Engineer: The target is biogenesis of lysosome-related organelles complex 1 subunit 1, from Puccinia.

Target sequence: MSHHPTTQERRSSSPRNIHTPPASTGNEDPKPSDQAILSTPPTTTQTTNPHLVLRDKVHALSKDWLAGMRADFLEVQELMNINQQLAQDFGDWVEAGAIDSLVRQEKVLRESLNDIHFLESQAEAERDRMDLAISEMKRITDRLLDSSS

Starting binder: DDDDDDDDDDDDDGDDDEELIDMLKKAEDIKEKLKKIHLRALSRLIRFLEALLEELEEEAKENGDDEPLQDLISFVKSALKDFKKSYKKVRKR

Analyst: Every structure and outcome here is a computed prediction, not a measurement.

Engineer: Would you keep the K33R mutant or drop it?

Analyst: Either way; predicted binding hardly shifts, so the starting design remains the incumbent. In the binder's first helix, lysine and arginine both rest against target Leu79, probably because each offers a long hydrocarbon stem.

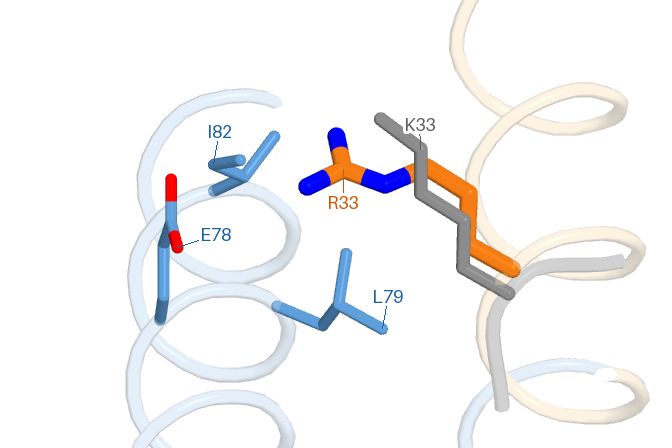
K33R near target Glu78, Leu79 and Ile82, with the old side chain gray, the new one orange and target residues blue. Here and below, any dashes link polar atoms that lie close in one sampled model; the discussion ignores those that don't recur across predictions.

Engineer: Does D66H cost us anything in binding?

Analyst: No real cost; modelled binding holds, and the incumbent stays. This binder loop position only grazes target His51 and Leu144 with either side chain, so little seems to depend on it here.

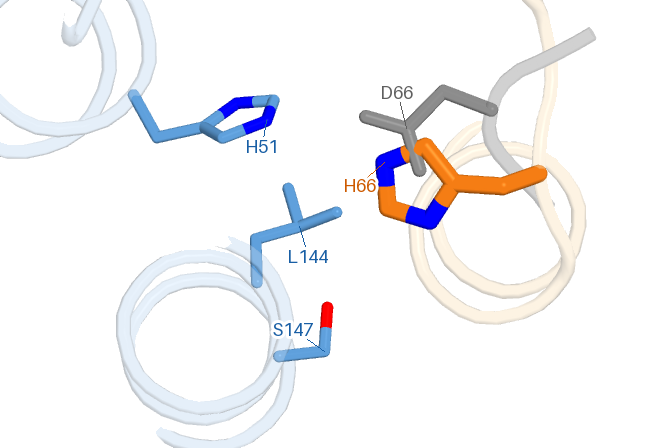
D66H with target His51, Leu144 and Ser147.

Engineer: Before I put R44K on the order sheet, does it hurt binding?

Analyst: No, it's predicted to be essentially neutral, and we don't carry it forward. Lysine gives up arginine's packing on target Trp65 and Gly68 but keeps the salt bridge to Asp72. That suggests charge matters more than shape at this first-helix position.

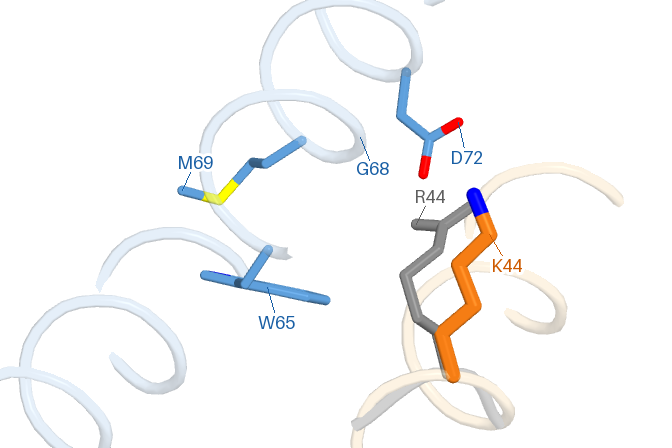
R44K with target Trp65, Gly68, Met69 and Asp72.

Engineer: Does L24V/H38Y/R44H/E59V make this a weaker binder?

Analyst: Yes, weaker in the prediction, so we discard it. In the incumbent's first helix, Leu24 lies against target Val108 and Leu109, His38 brushes Ala123 and Glu126, Arg44 pairs with Asp72, and Glu59 touches Pro50. The mutant has no reliable placement on the target. Shortening Leu24 or losing Arg44's charge could hurt, but no change can be singled out.

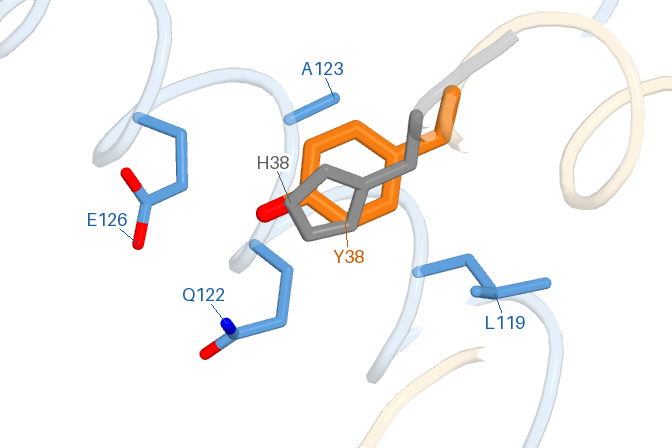
H38Y with target Leu119, Gln122, Ala123 and Glu126.

Engineer: Does R93K undermine what the incumbent does well?

Analyst: No, it's expected to keep pace, and the incumbent stands. The binder's last residue trades a glancing contact with target Leu119 and Gln122 for an equally light one with Phe118, while keeping its positive charge.

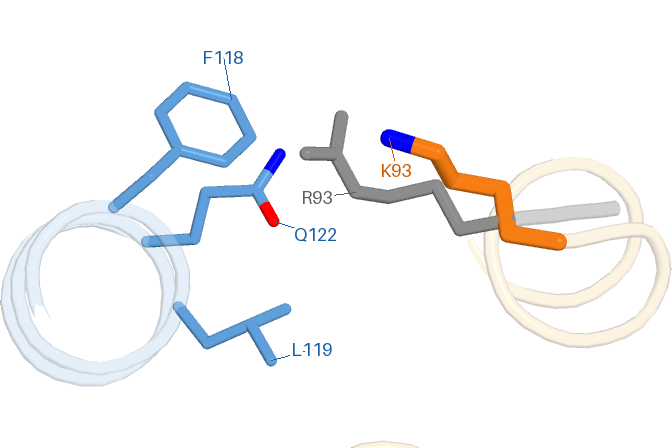
R93K with target Phe118, Leu119 and Gln122.

Engineer: Evaluate F48Q against the incumbent.

Analyst: It probably outperforms it and becomes the new incumbent. Phenylalanine in the first helix packs against target Leu61, Ile134 and Met137, whereas glutamine retains only Leu61. Elsewhere, binder Glu19 meets target Trp93 and binder Ser86 hydrogen-bonds to target Glu126, though binder Arg44 and Leu52 lose some packing. The ring may be too bulky here, but the contacts don't clearly explain the gain.

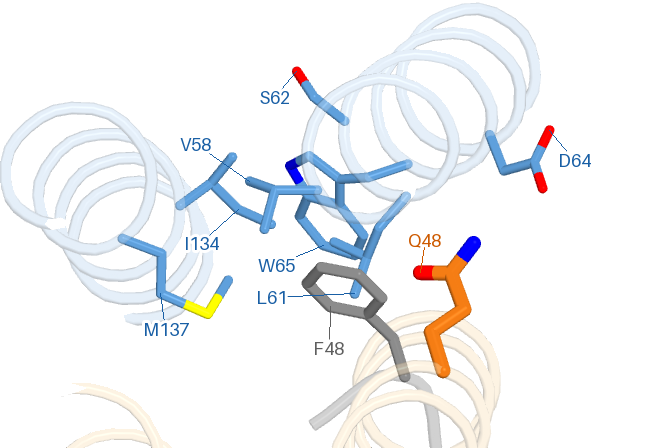
F48Q with target Val58, Leu61, Ser62, Asp64, Trp65, Ile134 and Met137.

Engineer: Would you keep A41H or drop it?

Analyst: Drop it; predicted binding suffers. Alanine in the first helix sits against target Trp65, while histidine merely skims Met69, Asp72 and Met130. Neighboring binder residues His38 and Leu42 lose their packing on target Glu126 and Met130, despite new contacts nearer the binder's tail. I infer that a larger, polar ring disturbs the close fit.

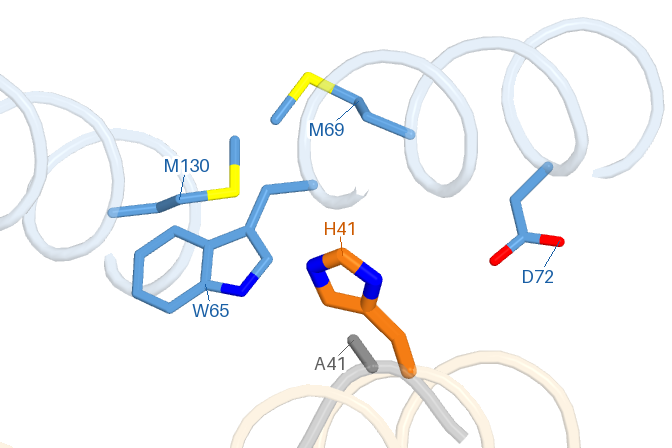
A41H with target Trp65, Met69, Asp72 and Met130.

Engineer: Does L45F cost us anything?

Analyst: No, computed binding is about level, so we stay with leucine. Both residues reach from the first helix to target Trp65 and Met130, and phenylalanine extends to Ala133 and Ile134. This hydrophobic patch apparently accepts a ring without rewarding the extra contact.

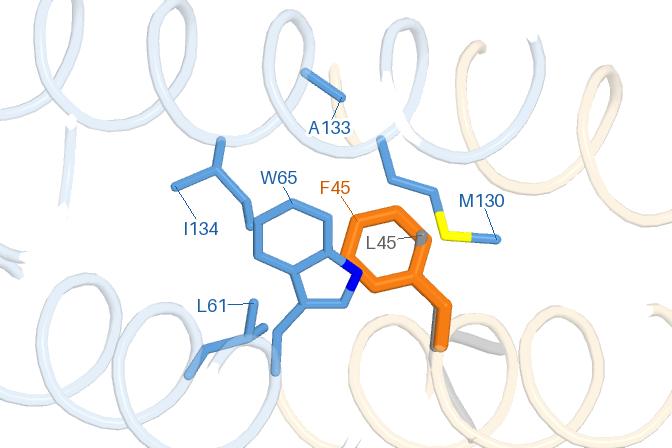
L45F with target Leu61, Trp65, Met130, Ala133 and Ile134.

Engineer: Before I order D5I/D16R/D71E/D82S, does it hurt binding?

Analyst: No, it's predicted to help greatly, and this mutant becomes the incumbent. In the binder's first helix, Asp16 only brushes target Trp93 and Leu102. Arg16 packs against Trp93 and Ala96 and hydrogen-bonds to the backbone of Trp93 and Gly97.

In the second helix, neither replaced aspartate has a steady partner. The longer Glu71 reaches target Ile140 and forms a salt bridge with Arg143, although it also approaches the like-charged Glu136. Ser82 hydrogen-bonds to target Arg129, as does binder Ser86. Position 5, in a loop, has no lasting contact before or after. The new contacts plausibly help together, but we can't divide the credit.

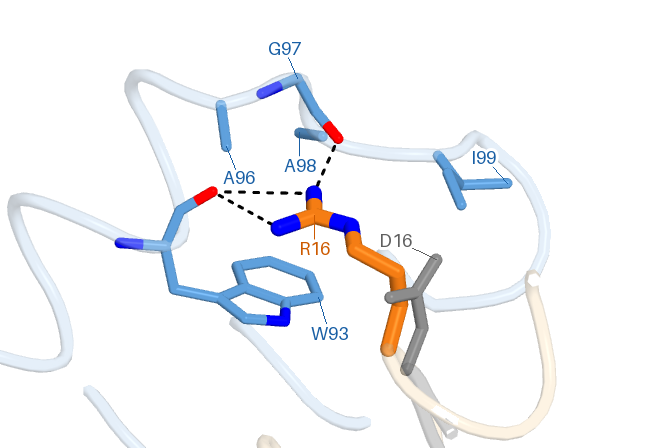
D16R with target Trp93, Ala96, Gly97, Ala98 and Ile99.

Engineer: Does F83H make this a weaker binder?

Analyst: Yes, much weaker as modelled, so Phe83 stays. From the second helix, it packs against target Arg129, Met130 and Ala133. Histidine keeps Met130 and gains a hydrogen bond to Glu126, but leaves Arg129 and Ala133. Farther away, binder Leu20 and Lys31 lose hydrophobic contacts. The polar bond seems a poor substitute for a well-seated nonpolar ring.

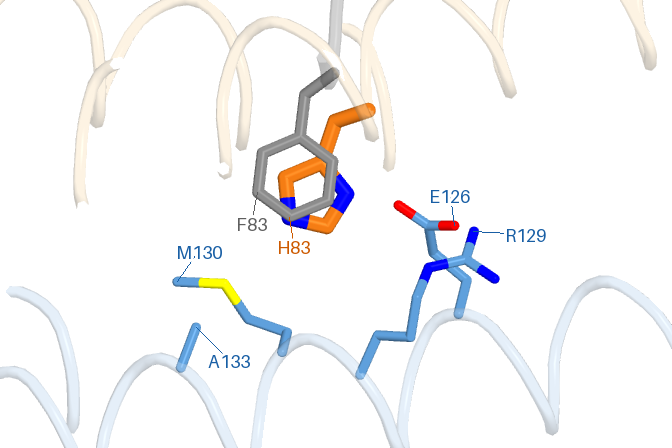
F83H with target Glu126, Arg129, Met130 and Ala133.

Engineer: Does E19V/I37W/L72Y/S86A undermine the incumbent's strengths?

Analyst: Yes, severely in the prediction, and we reject it. In the incumbent's first helix, Glu19 grazes target Trp93, and Ile37 fits against Asp72, Glu75 and Val76. In its second, Leu72 meets target Met137 and Ile140, and Ser86 hydrogen-bonds to Glu126 and Arg129. The mutant's position is too uncertain to assign contacts. Crowding by the aromatic rings or loss of the serine hydroxyl could contribute, but neither is isolated.

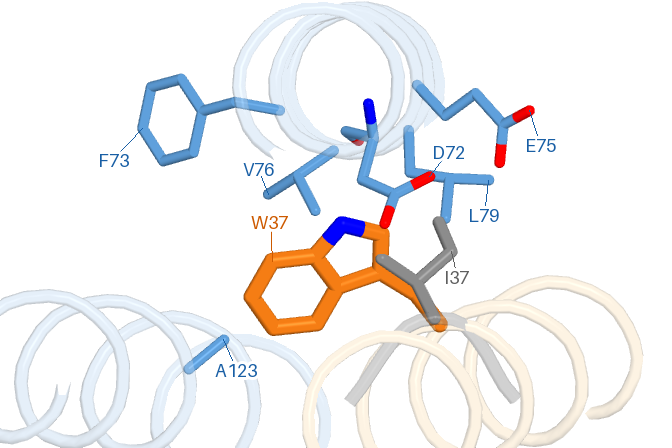
I37W with target Asp72, Phe73, Glu75, Val76, Leu79 and Ala123.

Engineer: How does F83Y compare with the incumbent?

Analyst: It probably underperforms by a wide margin, so we leave it behind. Tyrosine retains target Arg129 but loses Met130 and Ala133. Binder Leu42 and Val76 also lose their packing on target Met130 and Met137, respectively. Tyrosine and histidine both add polarity and both lose Ala133, suggesting that this site favors phenylalanine's shape and nonpolar surface over aromaticity alone.

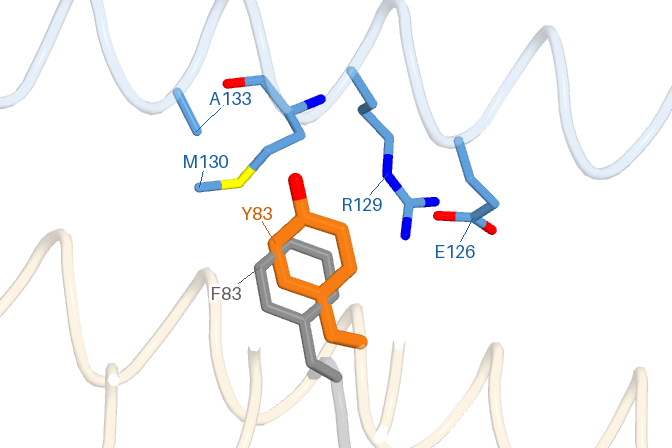
F83Y with target Glu126, Arg129, Met130 and Ala133.

Engineer: Keep E55K or drop it?

Analyst: Drop it; binding is expected to suffer. Glutamate in the first helix forms a salt bridge with target Lys57. Lysine still lies against that residue, but attraction becomes repulsion, which probably explains the loss.

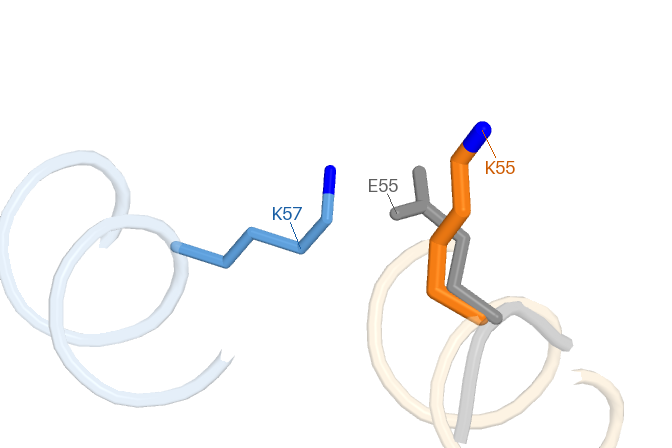
E55K with target Lys57, the old binder overlaid on the new pose.

Engineer: Does E59V alone cost us anything?

Analyst: No, it gains predicted binding and becomes the incumbent. Late in the first helix, glutamate only skirts target Pro50 and Leu54, while valine packs against Leu54, a natural partner for a nonpolar side chain. Binder His38 also hydrogen-bonds to target Glu126, but that happens with L45F and E55K too, so the new packing is the likelier reason. E59V belonged to an earlier losing combination, which shows how a group can hide a useful change.

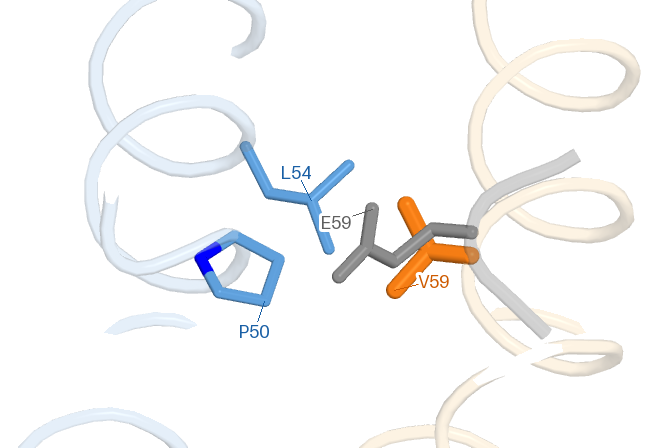
E59V with target Pro50 and Leu54.

Engineer: Before I order D66R/P68Y/L69F/S86A, does it hurt binding?

Analyst: Yes, predicted binding suffers badly, and the incumbent stays. In the binder's loop, Asp66 now hydrogen-bonds to target His51, while arginine finds no steady partner. In the second helix, Tyr68 keeps proline's contact with target Leu144 and adds His51. Phe69 packs on target Leu54, which leucine only brushes, and Ala86 loses serine's hydrogen bond to target Glu126. Distant binder Arg16 also loses contacts with target Ala96, Gly97 and Ile99. The added packing apparently can't compensate. S86A appears in another heavy loss, but never alone, so its role is uncertain.

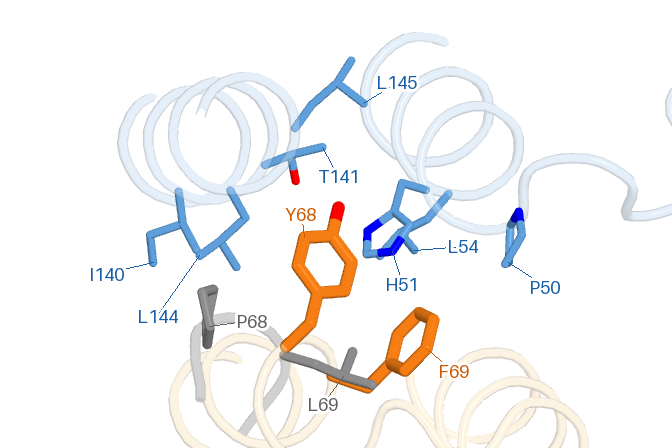
P68Y and L69F with target Pro50, His51, Leu54, Ile140, Thr141, Leu144 and Leu145.

Engineer: Which design is best overall?

Analyst: The one carrying D5I/D16R/F48Q/E59V/D71E/D82S. It's predicted to bind far better than the starting design, with a confidently modelled interface.

Final binder: DDDDIDDDDDDDDGDRDEELIDMLKKAEDIKEKLKKIHLRALSRLIRQLEALLEELEEVAKENGDDEPLQELISFVKSALKSFKKSYKKVRKR

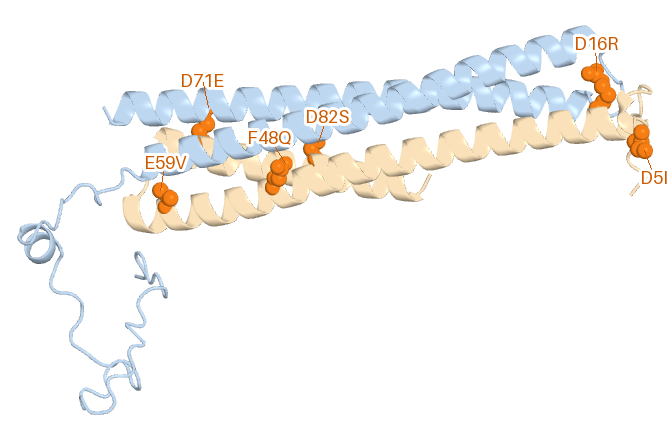
The final complex, with the target pale blue, the binder pale orange and side chains that differ from the start as orange spheres.

Engineer: What does this target want from a binder?

Analyst: The predictions favor a long hydrophobic face with well-placed polar partners. On the binder's first helix, Leu20, Met23 and Leu24 cover the target around Trp93 and Leu109, Ile30, Leu34 and Ile37 continue the stripe, and valine at 59 meets target Leu54. On the second, Leu72 and Phe75 cover target Met137 and Ile140. Phe83, against target Arg129, Met130 and Ala133, has the clearest support from individual changes.

They also favor a positive residue at binder position 44 for target Asp72 and a negative one at 55 for target Lys57. Binder Lys31 and Arg40 pair with target acids too, though neither is varied. Arg16, Glu71 and Ser82 have support only as a group, alongside Ile5. Position 41 appears to suit a small residue, 48 prefers glutamine to phenylalanine, and 45 accepts leucine or phenylalanine.

The predictions argue against polar rings at 83, histidine at 41 and a positive charge at 55. They also counsel caution about adding several bulky residues at once, or assuming that more contact means stronger binding.